Client: The target is a ferrous iron transporter FeoA-like domain-containing protein from Bacillota.

Target sequence: MVELSKLKAGEKGKIVSVFLPEETAFRLRILGFSQGREITLLKRSFFSRTFLVATEDGRVGLRRKTAEKILLSAENGSVSGAE

Starting antibody Fv, numbered sequentially along each chain: VH: QVQLQESGPGLVKPSETLSLTCTVSGGSISSSIDEWGWIRQPPGKGLEWIGSIFLGDFVDYNPSLKSRVTISVDTSKNQFSLKMNSMTAADTAVYYCAREEGRSAGGIYYFRHTEKFYWGQGTLVTVSS VL: QSALTQPPSVSGAPGQRVAISCTGSSAKPGSRRYVHWYQQLPRTAPKLLIYGNTNRASGVPDRFSGSQSGTSASLVITGLQPEDEADYFCQSRDRRTGDTVFGTGTKVTVL

This is the structural model for those sequences.
């Protein structure tokens, strides 16, 4: 398991859990951060203060403290978005 | 209310660089979570997204144009700009700057379900010898 | 993501109904695709008609409606008026990159 904030640009992961207040967690689920859904880290800002993430529904920016609370399973090769 | 105005040359010679500026009024680029973009439309054809800058320092480009496009911001003038190298006749188009209003909650920045999408008037750029 | 495909043209007589499709990638369970629609009158900038699949922008008559099902979104114009003759574009975001993607455009002709 890995925090979203620890991914490298271009890496993917499936959502395992979100450790954030319920209002924030609910908003993330609507934006494509439901358990089992795949996300891709597109870019990090300077000093990794903001993380740009692609979901099936679009792009979402996350502050570092938010990204640190999103846990992923990194399943290389078997869950690639290329398929 | 936020307003956008394109400025730049209407005529560019083949192989030269197009430089356009979008001046923003009624809001600030530097304090904004919005997406600021460039879109073009060749005469009689559809709309093509060129690229966008957002959240202060993220820039994305249309992959088909990326090799020759640069988008930048001048926060002191409240402007963002487009440079496009190696212009050809195929680049003749109306160029629009645009703004999509963003949302922020709980350390999340996103764009959904908004009618606050602002277009400039557009400026025709002709590429001719 | 693939470009959003629209028919090149549709036509109808005044008072009739026309529909414009906007087709992209297949939807997956639990995902949503948000499609916006723009009207472009000759020699003008595009104007927002429908946002978020179904919501009419301010000042848009209720004869314009939008819907989304599966891989496709649709703009419907009922009671077609001469002033509805224009180009219509859908717009969404690429599912993998989040980049802005426009539809190929549809010319509506009022006969």
């Amino acid at each position: 398991m890995v925090e979203l904030s620890k991914l490298k640009a271009g890496e993917k992961g499936k959502i395992v859990s979100v450790f954030l207040p319920e209002e924030t967690a609910f908003r993330l689920r609507i934006l494509g951060f439901s358990q089992g859904r795949e996300i891709t880290l597109l870019k990090r800002s300077f000093f990794s203060r903001t993380f740009l993430v692609a979901t099936e529904d679009g792009r979402v920016g996350l502050r570092r403290k938010t990204a640190e609370k999103i846990l992923l399973s990194a399943e290389n090769g078997s869950v690639s978005g290329a398929e | 209310q936020v307003q956008l105005q394109e400025s730049g040359p209407g005529l560019v010679k083949p192989s030269e660089t197009l430089s356009l500026t979008c001046t923003v009024s009624g809001g600030s680029i530097s304090s904004s979570i919005d997406e600021w973009g460039w879109i073009r439309q060749p005469p009689g054809k559809g709309l093509e997204w060129i690229g966008s800058i957002f959240l202060g320092d993220f820039v994305d480009y249309n992959p088909s144009l990326k090799s020759r496009v640069t988008i930048s911001v001048d926060t002191s003038k409240n402007q963002f700009s487009l440079k496009m190298n190696s212009m050809t006749a195929a680049d003749t188009a109306v160029y629009y700057c645009a703004r999509e209003e963003g949302r922020s909650a709980g350390g999340i920045y996103y764009f959904r379900h908004t009618e606050k999408f602002y277009w400039g008037q557009g400026t025709l750029v002709t590429v001719s010898s | 993501q693939s470009a959003l495909t629209q028919p090149p043209s549709v036509s109808g007589a005044p008072g009739q109904r026309v529909a414009i499709s906007c087709t992209g990638s297949s939807a997956k369970p639990g995902s949503r695709r948000y499609v916006h629609w723009y009207q472009q009158l000759p020699r003008t900038a595009p104007k927002l008609l429908i946002y978020g699949n179904t919501n009419r922008a301010s000042g848009v008559p209720d004869r314009f409606s939008g819907s989304q099902s599966g891989t496709s979104a649709s703009l419907v114009i009922t009671g077609l008026q001469p002033e509805d003759e224009a180009d219509y574009f859908c717009q969404s975001r690429d599912r993998r990159t989040g980049d802005t993607v426009f539809g190929t455009g549809t010319k509506v002709t009022v006969l």

Consultant: All structures and binding outcomes here are computed predictions, with no experiments behind them.

Client: What does light-chain Arg96Leu do?

Consultant: Predicted affinity is essentially unchanged, so the starting design remains the incumbent. Both side chains only graze target Leu42 and Ala54.

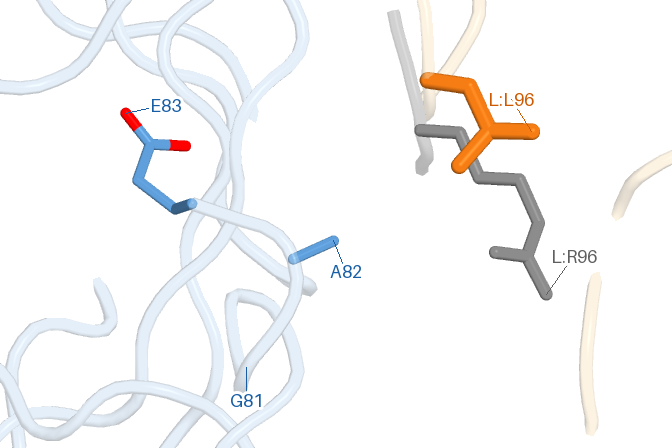
Light-chain Arg96Leu near target Gly81, Ala82 and Glu83, with the old side chain gray, the new one orange and the target blue. Only one of the repeated predictions is pictured each time, with dashes for its possible hydrogen bonds; the text counts only contacts that most of the models share.

Client: And heavy-chain Phe111Leu?

Consultant: Predicted affinity increases, making this the incumbent. Neither residue touches the target steadily, and heavy-chain Phe54 loses its packing against target Arg59, so the contacts don't explain the gain.

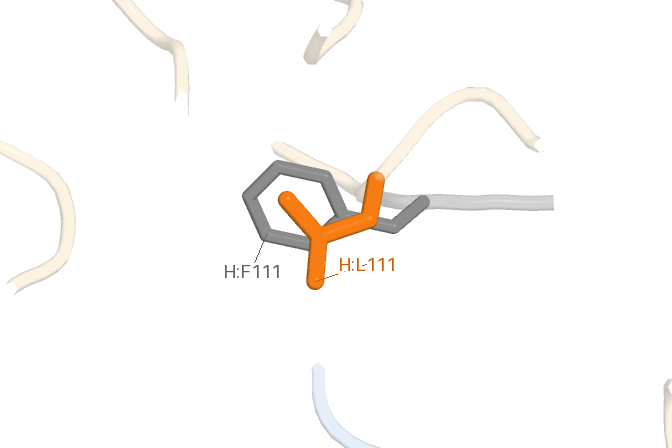
Heavy-chain Phe111Leu, with no target residue close enough to draw.

Client: What about heavy-chain Tyr110Asn with light-chain Arg95Gln?

Consultant: The pair is expected to reduce affinity sharply and is dropped. The tyrosine rests against target Arg27 and Leu31, whereas the smaller, polar asparagine only brushes Leu31. The glutamine gains contact with target Glu56, but light-chain Lys28 loses its salt bridge to that residue. Either loss could contribute.

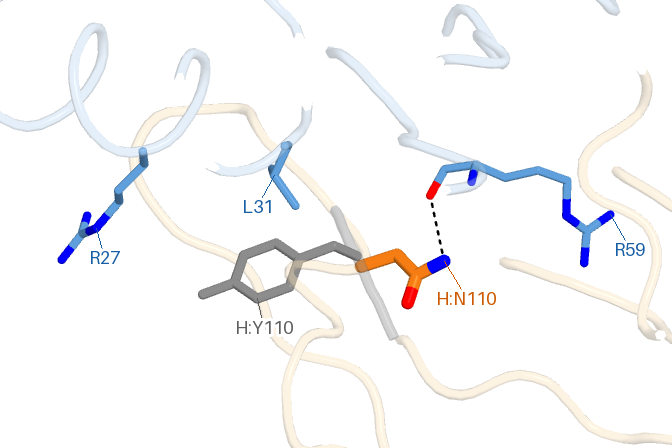
Heavy-chain Tyr110Asn beside target Arg27, Leu31 and Arg59.

Client: How does heavy-chain Ile108Tyr fare with light-chain Arg32Lys?

Consultant: That design is far less likely to bind, by the model, so the incumbent stays. The isoleucine nestles among target Thr24, Arg27, Leu28 and Leu62. Tyrosine trades Leu62 for Leu31, and the heavy-chain Gly106 backbone loses its hydrogen bond to target Thr66, suggesting that the ring displaces the loop. The light-chain mutation also costs a backbone hydrogen bond to target Asp57, so the cause is uncertain.

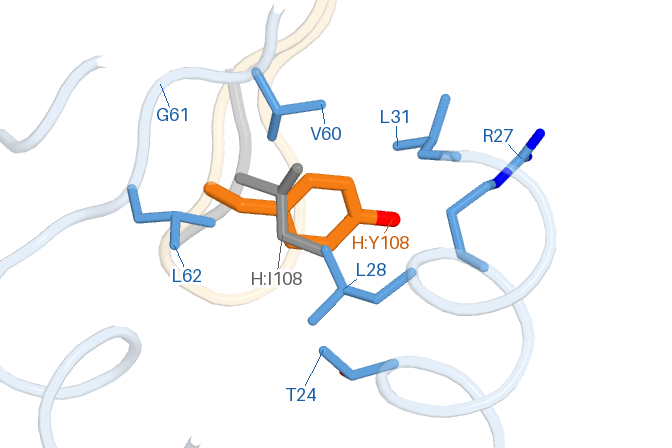
Heavy-chain Ile108Tyr among target Thr24, Arg27, Leu28, Leu31 and Leu62.

Client: And heavy-chain Phe58Asp with light-chain Arg96Tyr?

Consultant: Predicted affinity decreases steeply, and neither is kept. The antibody can no longer be placed reliably on the target. The phenylalanine, in CDR-H2, covers target Lys43, Arg44, Ser45, Thr50 and Leu52, and a short aspartate probably cannot replace that broad surface, despite the positive charges nearby. Removing the light-chain arginine, which hydrogen-bonds to the target Glu83 backbone in the incumbent, may also matter.

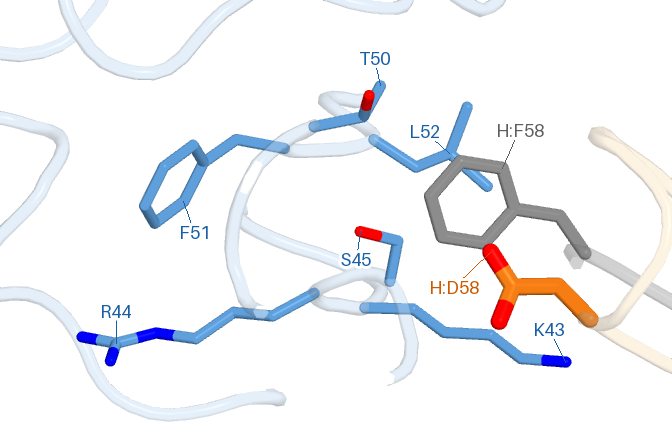
Heavy-chain Phe58Asp with target Lys43, Arg44, Ser45, Thr50 and Leu52.

Client: What happens with heavy-chain Ala105Phe, Gly106Asp and His113Pro, plus light-chain Arg96Leu?

Consultant: Together they are predicted to improve binding, and all enter the incumbent. Where alanine has no lasting contact, phenylalanine lies against Glu23 and Arg27 on a target helix. The aspartate touches and hydrogen-bonds to target Thr24, replacing glycine's backbone bond to Thr66. Position 113 stays off the target, and the light-chain leucine removes a positive charge near target Lys12 while giving up the Glu83 bond. Better coverage of the helix is a plausible reason, though no mutation can be singled out.

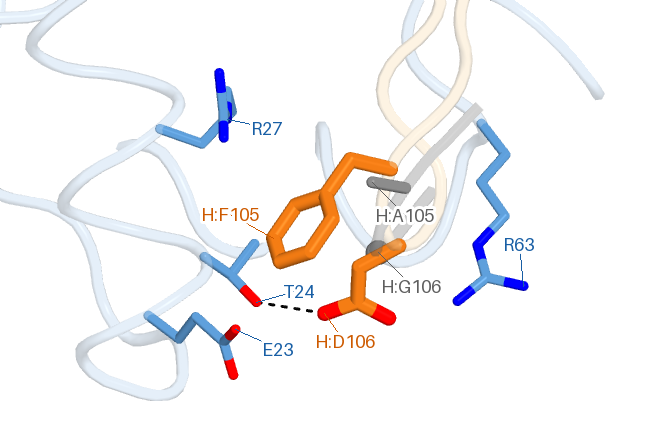
Heavy-chain Gly106Asp and Ala105Phe near target Glu23, Thr24, Arg27 and Arg63.

Client: How about heavy-chain Phe54Gln and Asp106Thr with light-chain Arg95Lys and Leu96Phe?

Consultant: They are predicted to impair binding and are set aside. Glutamine largely loses phenylalanine's hydrophobic contact with target Leu52. Threonine keeps the hydrogen bond to target Thr24 but not the packing, and heavy-chain Glu35 loses its salt bridge to target Arg59. The mutated light-chain positions have little contact either way, so the heavy-chain losses seem the likelier cause.

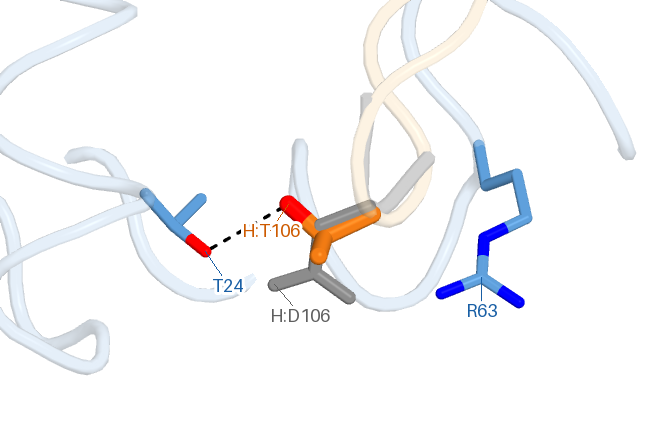
Heavy-chain Asp106Thr beside target Thr24 and Arg63.

Client: And heavy-chain Asp60Glu and Tyr110Arg with light-chain Arg32His and Asp94Lys?

Consultant: Predicted affinity decreases, so the incumbent holds. The longer glutamate keeps the salt bridge to target Arg59 and adds one to Lys43. However, position 110 leaves target Leu31, light-chain position 32 leaves target Asp57, and heavy-chain Glu35 loses its bridge. Light-chain position 94 stays clear of the target. The lost packing may outweigh the added charge pair.

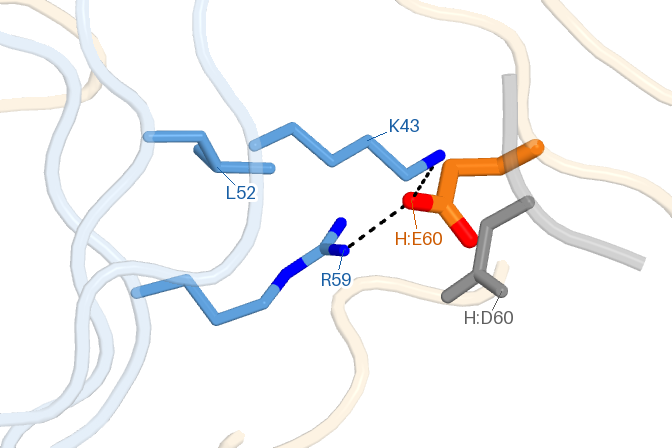
Heavy-chain Asp60Glu with target Lys43, Leu52 and Arg59.

Client: What of heavy-chain Tyr109Ile with light-chain Thr100Gln?

Consultant: This design is expected to enhance affinity and becomes the incumbent. Isoleucine preserves the backbone pairing with target Gly61 and adds packing against Arg63. Beta-branched residues favor extended backbones, which may suit pairing with this target strand. Heavy-chain Leu55 now reaches target Thr50, and heavy-chain Leu111 reaches target Arg59 and Val60, although some contacts go, including the heavy-chain Glu35 salt bridge. Light-chain position 100 has no steady contact before or after, but could act indirectly.

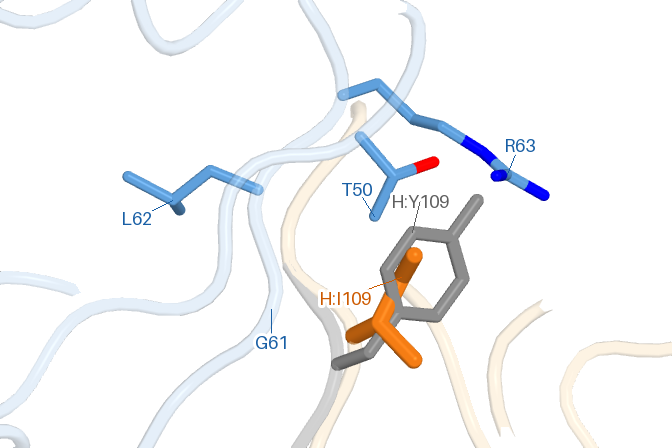
Heavy-chain Tyr109Ile alongside target Thr50, Gly61, Leu62 and Arg63.

Client: What does heavy-chain Leu111Asp do?

Consultant: The antibody is less likely to bind, by the model, so leucine stays. Aspartate loses the packing against target Arg59 and Val60. This spot appears to favor nonpolar contact over a charge complementary to the arginine.

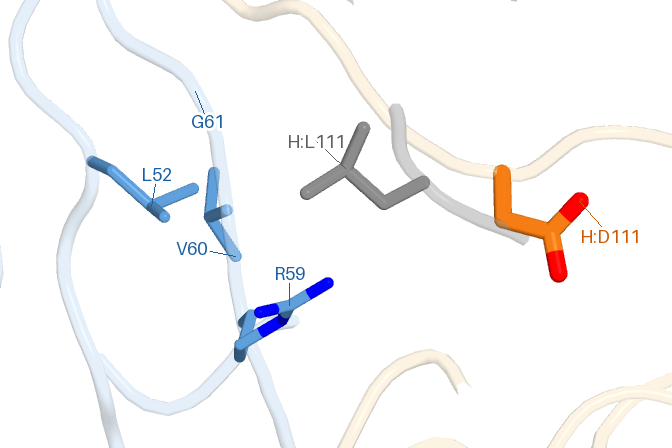
Heavy-chain Leu111Asp near target Leu52, Arg59, Val60 and Gly61.

Client: And heavy-chain Phe58Arg and Ile108Tyr with light-chain Arg95Met and Leu96Met?

Consultant: They are predicted to impair binding severely, and none is carried forward. No dependable arrangement of the complex emerges, so only the old contacts offer clues. Arginine would put a positive charge beside target Lys43 and Arg44, and tyrosine may crowd isoleucine's place against target Thr24 and Leu28. In the incumbent, light-chain Arg95 pairs backbones with target Arg59 and light-chain Leu96 touches target Gly58, so those mutations may contribute too.

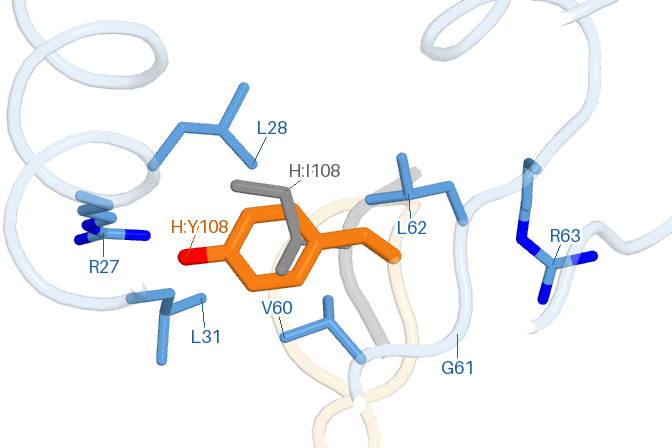
Heavy-chain Ile108Tyr with target Arg27, Leu28, Leu31 and Val60 through Arg63.

Client: How do heavy-chain Phe105Trp and Gly107Asp fare?

Consultant: Predicted affinity decreases greatly, leaving the incumbent in place. Tryptophan touches the same helix residues as phenylalanine. Aspartate keeps glycine's backbone bond with target Arg63 and adds packing there, but neighboring heavy-chain Asp106 loses its hold on target Thr24 and the backbone bond it makes to Thr66 in the incumbent. Extra bulk on either side may shift it.

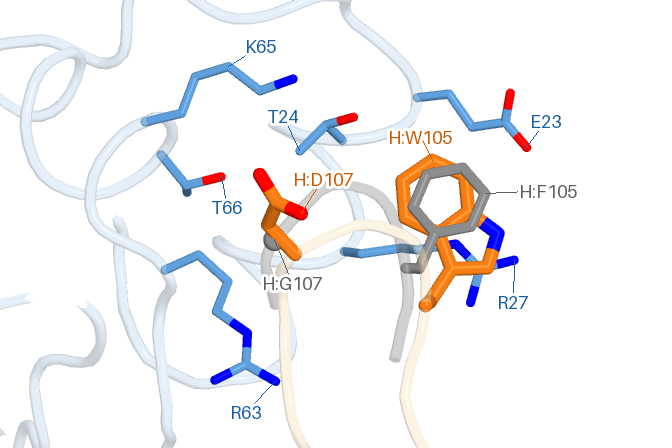
Heavy-chain Gly107Asp and Phe105Trp near target Glu23, Thr24, Arg27, Arg63 and Thr66.

Client: What about heavy-chain Leu55Phe, Asp106Asn, Gly107Asp and Ile109Leu?

Consultant: Expected affinity is about level, and the incumbent is retained. Position 55 moves from target Thr50 to Leu52, Val60 and Gly61. Asparagine keeps only the hydrogen bond to target Thr24, aspartate touches target Arg63 without the backbone bond, and leucine still pairs with target Gly61. Heavy-chain Leu111 loses its packing. Gains and losses may cancel, and aspartate at 107 is evidently tolerable in some combinations.

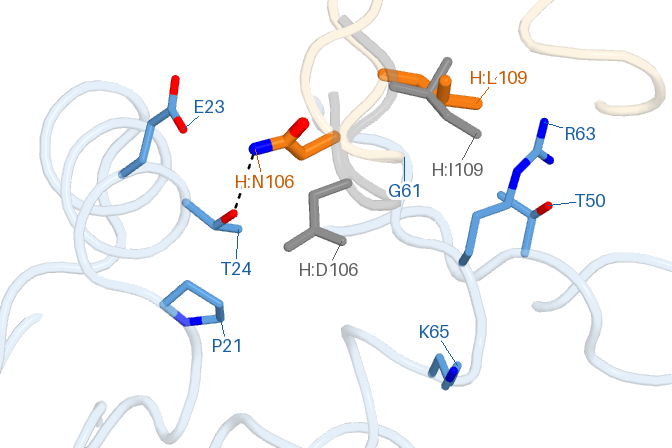
Heavy-chain Ile109Leu and Asp106Asn with target Glu23, Thr24, Thr50, Gly61 and Arg63.

Client: And heavy-chain Gly107Gln alone?

Consultant: It is expected to reduce affinity, so glycine stays. The backbone bond with target Arg63 survives and glutamine adds packing there, so the contacts don't account for the decline. Perhaps the loop benefits from glycine's conformational freedom.

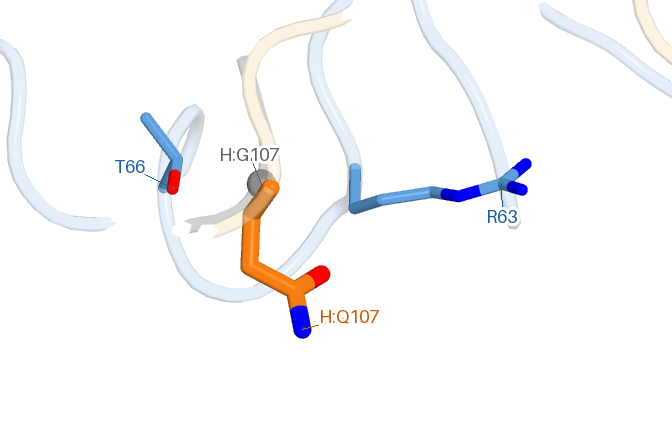
Heavy-chain Gly107Gln beside target Arg63 and Thr66.

Client: What does heavy-chain Phe105Leu change?

Consultant: Predicted affinity hardly moves, and phenylalanine is kept. Leucine holds target Arg27 but gives up Glu23 and Thr24. Heavy-chain Asp106 gains a salt bridge to that arginine while heavy-chain Tyr110 loses its hydrogen bond to it, possibly part of an even trade.

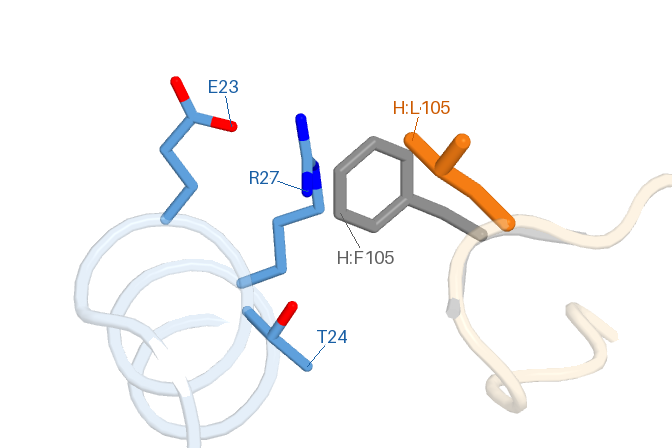
Heavy-chain Phe105Leu near target Glu23, Thr24 and Arg27.

Client: Which design is best overall?

Consultant: The one carrying heavy-chain Ala105Phe, Gly106Asp, Tyr109Ile, Phe111Leu and His113Pro with light-chain Arg96Leu and Thr100Gln. By the model, it is far more likely to bind than the starting antibody, and its interface is confidently predicted.

Its sequence: VH: QVQLQESGPGLVKPSETLSLTCTVSGGSISSSIDEWGWIRQPPGKGLEWIGSIFLGDFVDYNPSLKSRVTISVDTSKNQFSLKMNSMTAADTAVYYCAREEGRSFDGIIYLRPTEKFYWGQGTLVTVSS VL: QSALTQPPSVSGAPGQRVAISCTGSSAKPGSRRYVHWYQQLPRTAPKLLIYGNTNRASGVPDRFSGSQSGTSASLVITGLQPEDEADYFCQSRDRLTGDQVFGTGTKVTVL

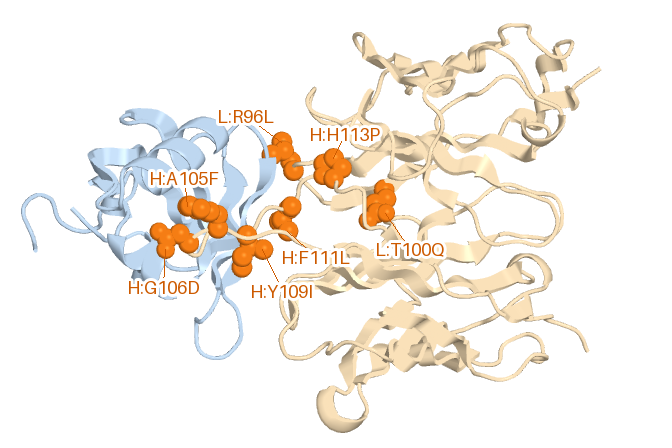
The whole final complex, with the target pale blue, the antibody pale orange and side chains that differ from the start as orange spheres.

Client: So what does this target want from a binder?

Consultant: The predictions favor a CDR-H3 that pairs its backbone with target Gly61 and Arg63 while covering the nearby helix. On the heavy chain, that means glycine at 107, isoleucine at 108 against target Thr24 and Leu28, an aliphatic residue at 109, tyrosine at 110 against target Arg27 and Leu31, and leucine at 111 against target Arg59 and Val60. Phenylalanine or leucine suits 105, beside a small hydrogen-bonding residue such as aspartate at 106.

They also favor heavy-chain Phe54 and Phe58 around target Leu52, with heavy-chain Asp60 and the light-chain Arg95 backbone engaging target Arg59. Single heavy-chain mutations argue against aspartate at 111 and glutamine at 107. Charge at heavy-chain 58, tyrosine at 108 and loss of the ring at 110 also look best avoided, though that evidence comes only from combined mutations.